The target is an XRE family transcriptional regulator from Limnoglobus roseus: MPFSGQKMRELREEAGVDREQLANEVGSTKQYISHLENGVKKNPAFDLVERLAKALGTECTAFAADGVAEQEEPPTPKKKPRK

The starting binder is an antibody Fv: VH: QVQLQESGAELVRPGASVKLSCKASGYTDTGGGFNWVKQRPGQGLEWIGNILPGFDLINYNQKFKDKATLTVDKSSNTAYIQLSSPTSEDSAVYYCTRNQNQTRYWGQGTTLTVSA VL: DIQLTQSPALMSASPGEKVTMTCSASSSGRGHYWYQQKPRSSPKPWIYLTSNLVSGVPARFSGSGSGTSYSLTISSMEAEDAATYYCQQNVDQTRTFGGGTKLELK

Backbone model:
Amino acid sequence: MPFSGQKMRELREEAGVDREQLANEVGSTKQYISHLENGVKKNPAFDLVERLAKALGTECTAFAADGVAEQEEPPTPKKKPRK
Amino acid sequence: QVQLQESGAELVRPGASVKLSCKASGYTDTGGGFNWVKQRPGQGLEWIGNILPGFDLINYNQKFKDKATLTVDKSSNTAYIQLSSPTSEDSAVYYCTRNQNQTRYWGQGTTLTVSA
Amino acid sequence: DIQLTQSPALMSASPGEKVTMTCSASSSGRGHYWYQQKPRSSPKPWIYLTSNLVSGVPARFSGSGSGTSYSLTISSMEAEDAATYYCQQNVDQTRTFGGGTKLELK
């Protein structure tokens, strides 16, 4: 599943945590967190995704891209399931 | 099983400080925050603020910054909201909420009535 | 900072009708959520992060939107869907609820 930096940012802001606070909690850097959220880095290590989910009180699937606002090549994103 | 148990209904006189509680049980992590939401009778929802024990952080809606004080007891996993100098405008249901695995759990709500 | 306007404030639908309600933000925010509330009950999470249904929400519900415009759709109204629906959006470390859309069974 593609990682959604937009969803990560939404969850971080929902928790009320800034990028530096999240980075410190998960053992990363403010810059790397910013790169994930802005789409500069797209393939975080799974262990980091697990630490992000735990820190933000959610599951890894909450970071899954739904294919519209986070669209990236390949040529077309798959449509999200209707049911 | 995840639960948020809020304290019982309160009837207070204007000016008498009041403290409501929300005990969380069944959570498997400590990263989530306790959020407090106010709903006056027949009206919509207002976010008061949250407290994030895993980050040692408190965030307030500016409207409630001088009305509400949020605290948490980490050992009992219990969040508190204290309302200073209550008036009739503070009569409302107060909900606590907390996330677990992409699900936001809501307490049953605590009704506060501030007598005239 | 963000103001959320839900439209319409009140609507009715017969069983089987398609229902669409909207949530407009004064500026782009992050994290868009919907809640269902029935009388004498706490709000129930319904849709998170724009389009994801909370576990147990019927498949006839969907959410969409981007930027400042978001919507909740019921493909075919059922009696149990009569409720008030609230949207919520986050900006930075604050949260804002919309004023609600009351959906009644016609």

Binder residues carry HC for the heavy chain or LC for the light chain, and residues without a prefix belong to the target. Numbering runs sequentially along each chain. All structures and binding effects here are computed rather than measured, and they may be mistaken.

The site includes a largely acidic helical stretch (R9, E10, L11, E13, E14, A15), the loop after it (G16, V17, D18), and helical Q21, L22 and E25. Helical K54 and A55 and the loop residues G57 and T58 complete it. Each variant is built on the best design so far, called the reference, and compared with it.

The first change is HC G32P in CDR-H1. The starting design has no reliable pose, so the glycine's contacts are unknown. Introduced into this binder, the proline is a predicted improvement for binding, and it is kept. It rests against G57. Proline restricts a backbone that glycine leaves flexible, so it may also steady the loop.

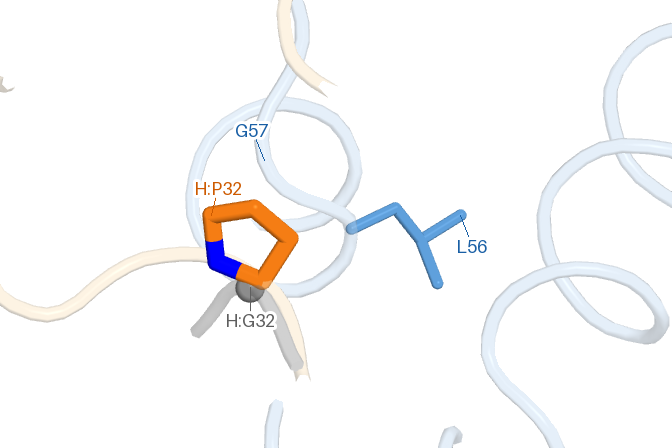
HC G32P beside L56 and G57, with the old side chain in gray, the new one in orange and target residues in blue. Throughout, dashed lines are the polar contacts of just the one model drawn; the text goes by what most predictions agree on, which may be fewer bonds.

Next, HC F55Y in CDR-H2 is paired with LC Q93R in CDR-L3. The phenylalanine lies against V17, Q21, L22, E25 and A55, while the glutamine touches G16 and hydrogen bonds to its backbone and to Q21. Relative to the reference, predicted binding deteriorates. The variant cannot be placed with confidence. A hydroxyl may suit the ring's partly nonpolar surroundings poorly, but the arginine could equally be responsible.

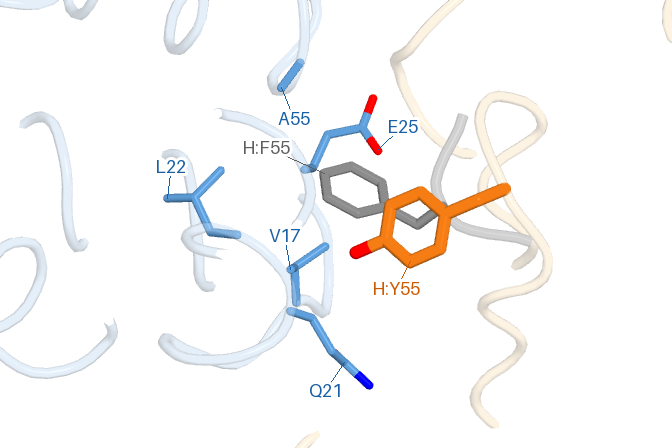
HC F55Y, laid onto the earlier design's pose, among V17, Q21, L22, E25 and A55.

HC Q102H in CDR-H3 comes with LC N90L in CDR-L3. The glutamine contacts L11, and the asparagine only grazes E13 and E14. With both changes, the binder is expected to hold the target more tightly, and this becomes the reference. The histidine keeps L11 and adds packing and a hydrogen bond with E14, which the leucine also meets. Enclosing E14 plausibly outweighs a lost hydrogen bond from HC N101 to the E59 backbone, though neither change can be credited alone.

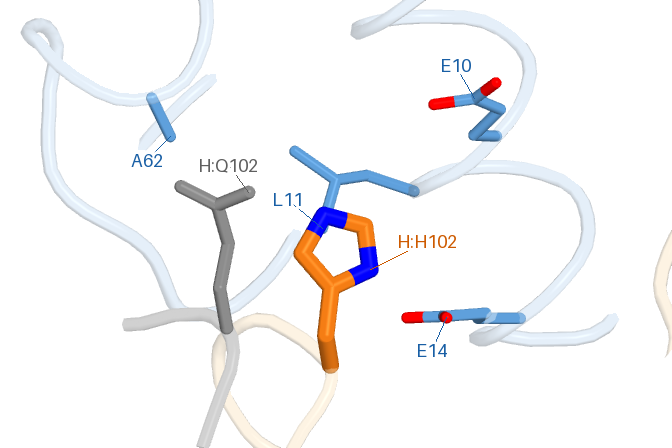
HC Q102H with E10, L11, E14 and A62.

HC N99Y and HC H102M both alter CDR-H3, replacing an asparagine that brushes E14 and the histidine on L11 and E14. The predicted direction for binding is downward. The tyrosine packs against L11 and E14, but the methionine retains only L11. The added packing probably fails to repay the loss of the histidine's hydrogen bond.

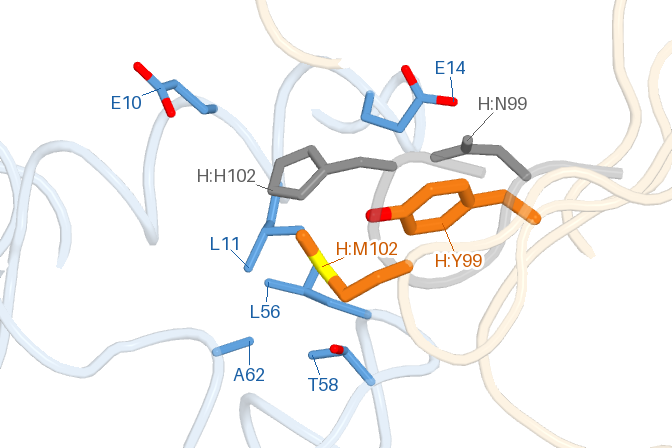
HC H102M and HC N99Y near E10, L11, E14 and T58.

HC L52W in CDR-H2 is combined with LC R30K in CDR-L1. The leucine sits on A15. The arginine lies against R9 and E13, forming a salt bridge with E13 but bringing its charge near that of R9. Against the target, this variant shows a large loss in computed affinity. No dependable pose emerges, so it is only a guess that tryptophan is too bulky for the space over A15.

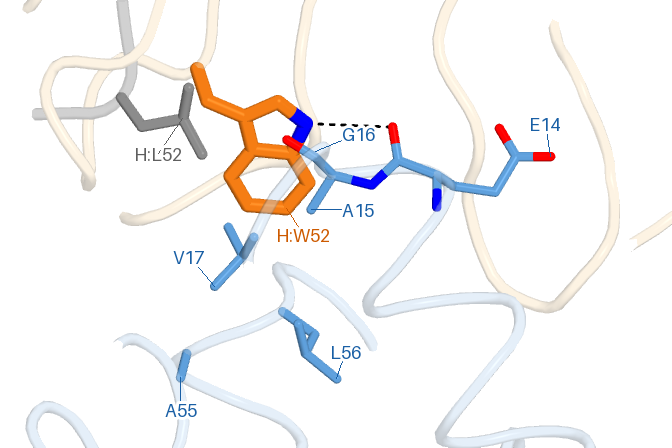
HC L52W near E14, A15, G16 and V17.

HC N101L in CDR-H3 and LC R95T in CDR-L3 replace residues that hydrogen bond to T58 and to the backbone of E13 and E14, respectively. Together they are a major setback for predicted binding. The leucine only skims L11, E14 and T58, the threonine makes no lasting contact, and HC N59 loses its bond to the G16 backbone. Polar anchors seem to have been removed with little in return.

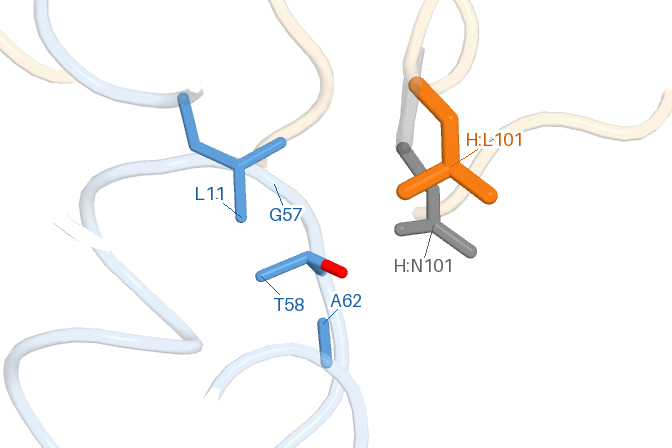
HC N101L with L11, G57, T58 and A62.

LC V91T changes a CDR-L3 valine that has no stable contact with the target. Compared with the reference, modelled binding weakens. The threonine makes no stable contact either, yet HC N59 and LC Q93 lose their bonds to the G16 backbone, and LC R30 stops packing against R9. The valine may help shape the loop in a way that the similarly sized but polar threonine cannot.

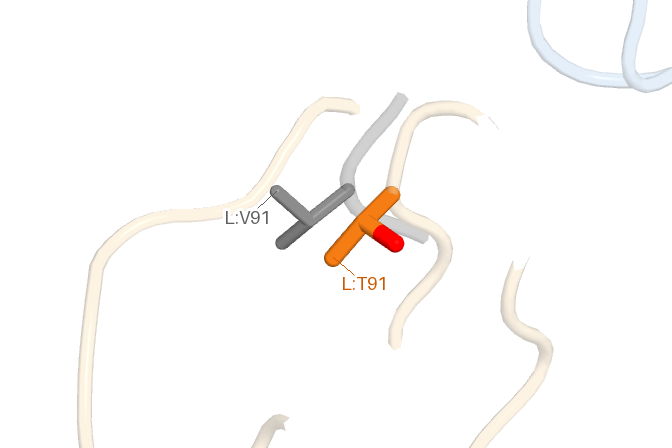
LC V91T, with no target residue close enough to be drawn.

HC G54L in CDR-H2 is paired with LC R30F. The glycine scarcely reaches E25, and the arginine bridges to E13 while lying beside R9. Once these changes are made, the binder is predicted to bind far more tightly, and both are carried forward. The leucine packs against E25 and A55, the phenylalanine spreads over R9, E10 and E13, and LC L90 gains E13. Charged side chains have nonpolar stems, and covering them while relieving the repulsion with R9 may be worth more than the salt bridge. Each change's share is unknown.

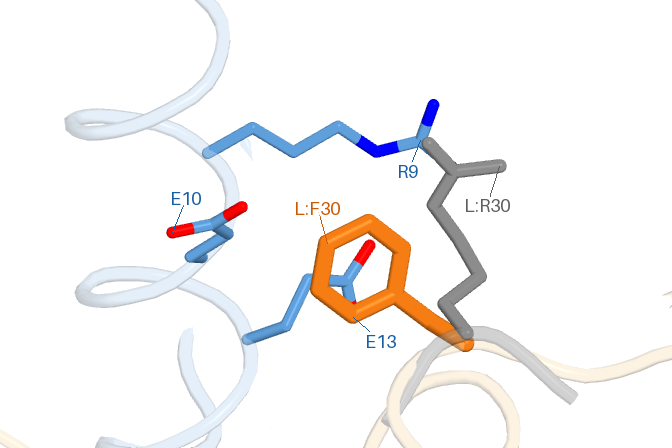
LC R30F with R9, E10 and E13.

LC V91T and LC Q93R now come together, replacing the valine that stays off the target and the glutamine bonded to G16 and Q21. Predicted binding moves sharply downward. The threonine remains out of contact, the arginine merely brushes G16, D18 and Q21, LC F30 loses R9 and E10, and LC L90 loses E13. A disturbance in CDR-L3 appears to spread across the light chain's contacts.

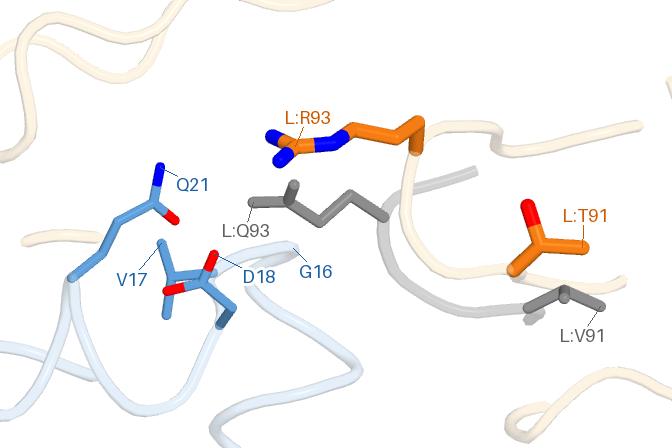
LC Q93R and LC V91T, shown with G16, V17, D18 and Q21.

HC G31S in CDR-H1 accompanies LC V91T. The glycine lightly touches K54 and A55, and the valine has no regular target partner. The result is a large loss in predicted affinity. The serine finds no steady contact and the threonine just reaches E13, while LC L90 loses E13 and LC Q93 its bond to G16. That bond also disappears with LC V91T alone, suggesting that the threonine contributes.

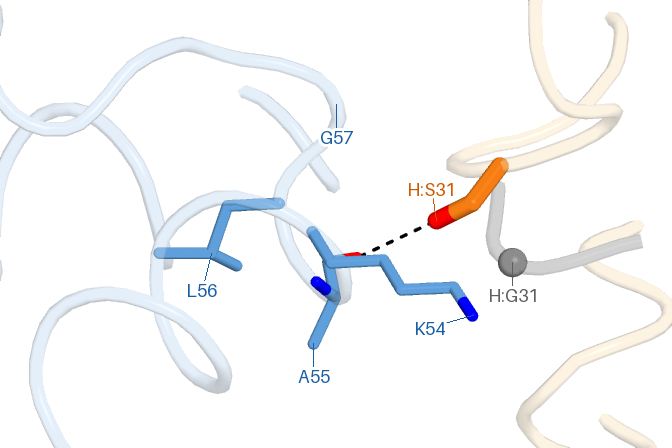
HC G31S with K54, A55, L56 and G57.

HC H102K and LC L49R, the latter in CDR-L2, replace the histidine on L11 and E14 and a leucine resting on E10. In this binder, the pair is a severe setback for computed binding. The arginine forms salt bridges with E10 and E14, but the pose shifts, the lysine holds no contact, and LC L90 leaves E13. Matching the helix's charge apparently cannot replace a close fit.

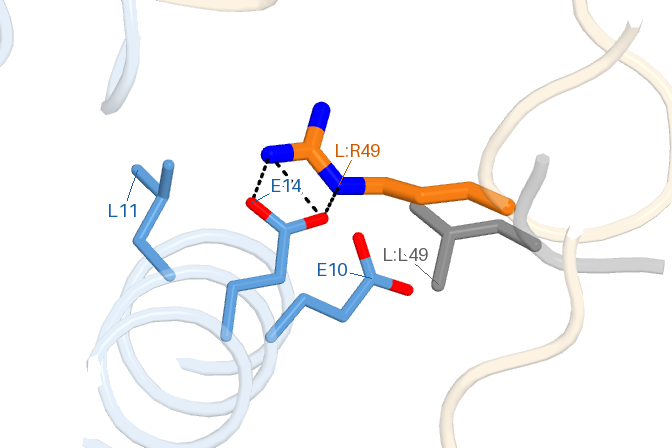
LC L49R with E10, L11 and E14.

HC D29F in CDR-H1 is combined with LC Q93R. The aspartate grazes K54, and the glutamine bonds to G16 and Q21. Relative to the reference, predicted binding deteriorates greatly. The phenylalanine gains packing with K54, G57 and T58, but the arginine lies on G16 and V17 without the glutamine's hydrogen bonds, and LC L90 loses E13. The light-chain losses probably outweigh anything the new ring offers.

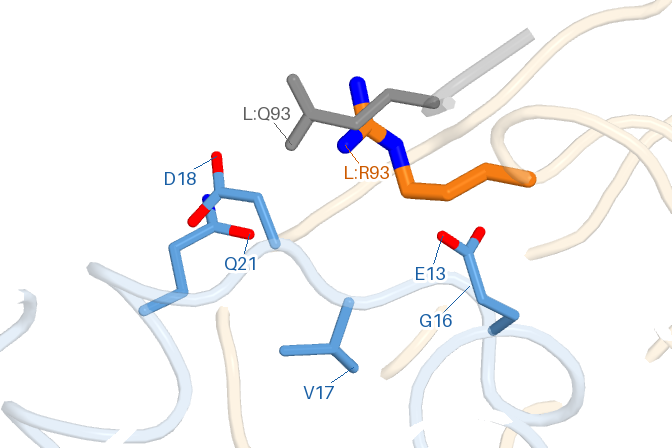
LC Q93R with E13, G16, V17, D18 and Q21.

HC G31S and LC Q93R replace the glycine at the edge of K54 and A55 and the glutamine on G16 and Q21. With these in place, the binder is expected to hold the target much more loosely. The serine only skims G57. The arginine keeps the G16 packing and the Q21 bond, so the likelier costs are the missing bond to the G16 backbone and the loss of LC L90's contact with E13.

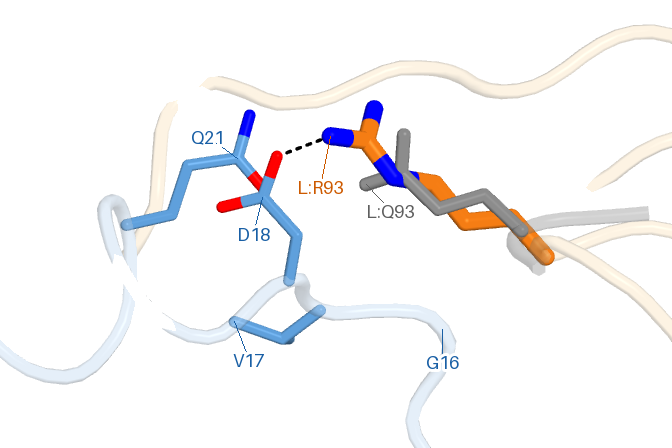
LC Q93R near G16, V17, D18 and Q21.

LC Q93R is then made alone, isolating the glutamine that bonds to the G16 backbone and Q21. The computed direction for binding is steeply downward. The arginine touches G16, bonds to Q21 and even adds a salt bridge with D18, but the backbone bond is gone and LC L90 again loses E13. Glutamine's shorter reach and amide probably fit this loop better, and this change could account for much of the loss in the pairs containing it.

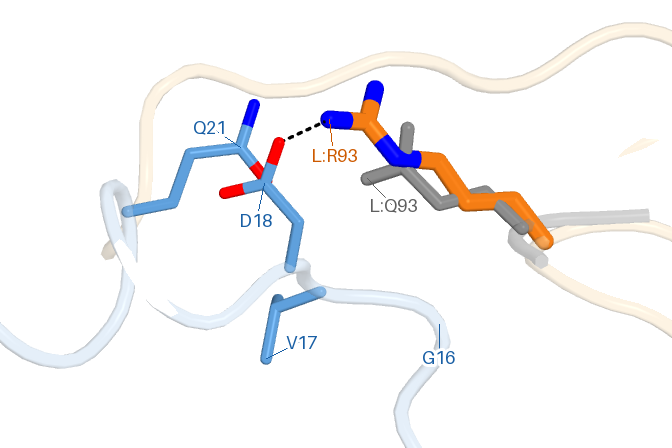
LC Q93R beside G16, V17, D18 and Q21.

HC G31S and LC G31T replace a glycine in each chain's first CDR. The HC glycine brushes K54 and A55, while the LC glycine has no consistent contact. This variant shows a loss in modelled affinity. The serine stays off the target, the threonine hydrogen bonds to E13, and LC D92 gains a salt bridge with R12 and a bond from its backbone to E13, whose like charge is now close. Meanwhile LC F30 loses E13, and LC Q93 loses its bonds to G16 and Q21. The new polar contacts seem to displace more valuable ones.

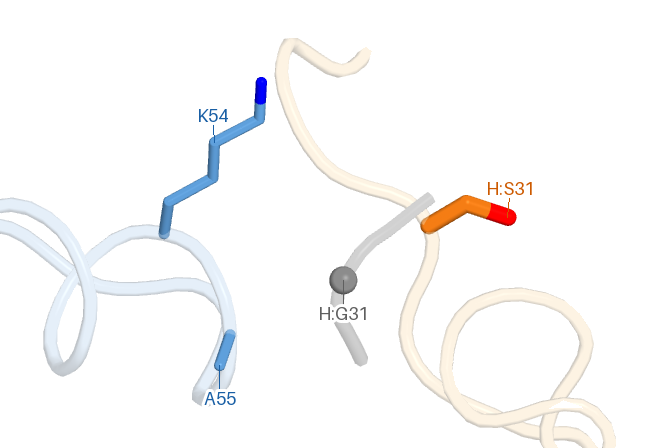
HC G31S with K54 and A55.

HC L52Y and HC H102W replace the leucine on A15 and the histidine on L11 and E14. Introduced together, they are a large setback for predicted binding. The pose is too uncertain to read contacts from, although larger rings could crowd either position.

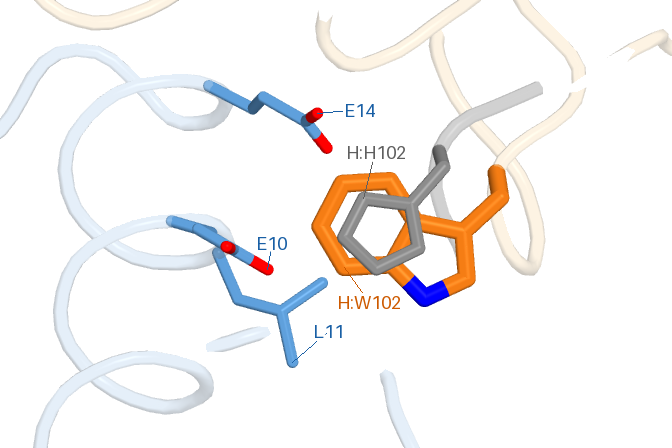
HC H102W, laid onto the earlier design's pose, with E10, L11 and E14.

LC F30Y and LC L49F alter the ring covering R9, E10 and E13 and the leucine on E10. Against the reference, predicted binding falls markedly. The tyrosine keeps R9 and E13 and reaches P77 but gives up E10, the new phenylalanine still meets E10, and LC L90 loses E13. Extra bulk may unsettle the fit, but these modest differences do not fully explain so large a drop.

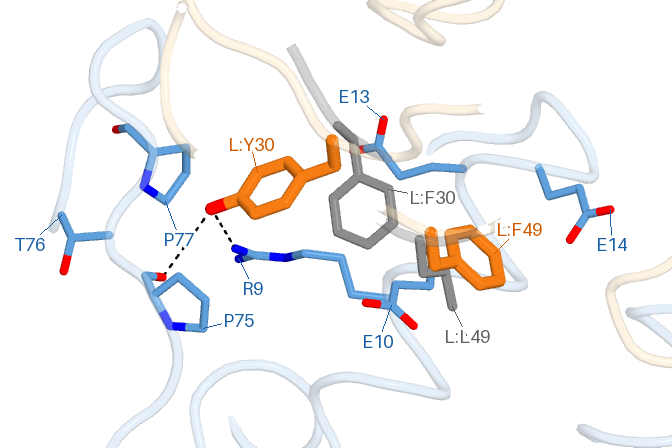
LC F30Y and LC L49F near R9, E10, E13, E14 and P77, with the old binder laid onto the new pose.

The best design overall carries HC G32P, HC G54L, HC Q102H, LC R30F and LC N90L. It is predicted to bind far better than the start, with moderate confidence in the modelled interface.

Its sequence is: VH: QVQLQESGAELVRPGASVKLSCKASGYTDTGPGFNWVKQRPGQGLEWIGNILPLFDLINYNQKFKDKATLTVDKSSNTAYIQLSSPTSEDSAVYYCTRNQNHTRYWGQGTTLTVSA VL: DIQLTQSPALMSASPGEKVTMTCSASSSGFGHYWYQQKPRSSPKPWIYLTSNLVSGVPARFSGSGSGTSYSLTISSMEAEDAATYYCQQLVDQTRTFGGGTKLELK

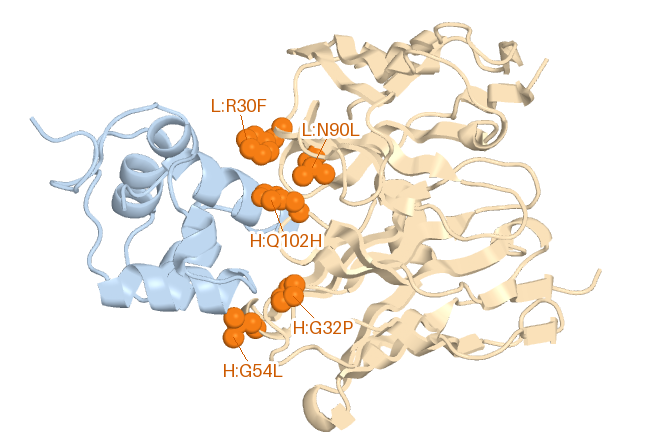
The whole final complex, with the target in pale blue, the binder in pale orange and side chains that differ from the start as orange spheres.

For this target, the predictions favor nonpolar cover along the acidic helix, with phenylalanine at LC 30 over R9, E10 and E13, and leucines at LC 49 and LC 90. They also favor hydrogen-bond partners around E14: HC H102 and LC Y33 engage the residue directly, while HC N99 and LC R95 hold its backbone. The target's loops suit neutral amides, with LC Q93 and HC N59 at the G16 backbone and HC N101 at T58. Hydrophobic HC L52, HC L54, HC F55 and HC L57 cover the surface formed by A15, V17, Q21, L22, E25 and A55, and HC P32 rests on G57.

The clearest changes to avoid are arginine at LC 93 and threonine at LC 91, each unfavorable on its own. Larger rings at HC 52 and LC 49, serine at HC 31, tyrosine in place of HC F55 or LC F30, and the replacements tried for HC H102 also fare poorly, though only ever tested in pairs. Overall, the predictions favor adding close packing while preserving the hydrogen bonds around E14 and G16, rather than trading those bonds for new salt bridges.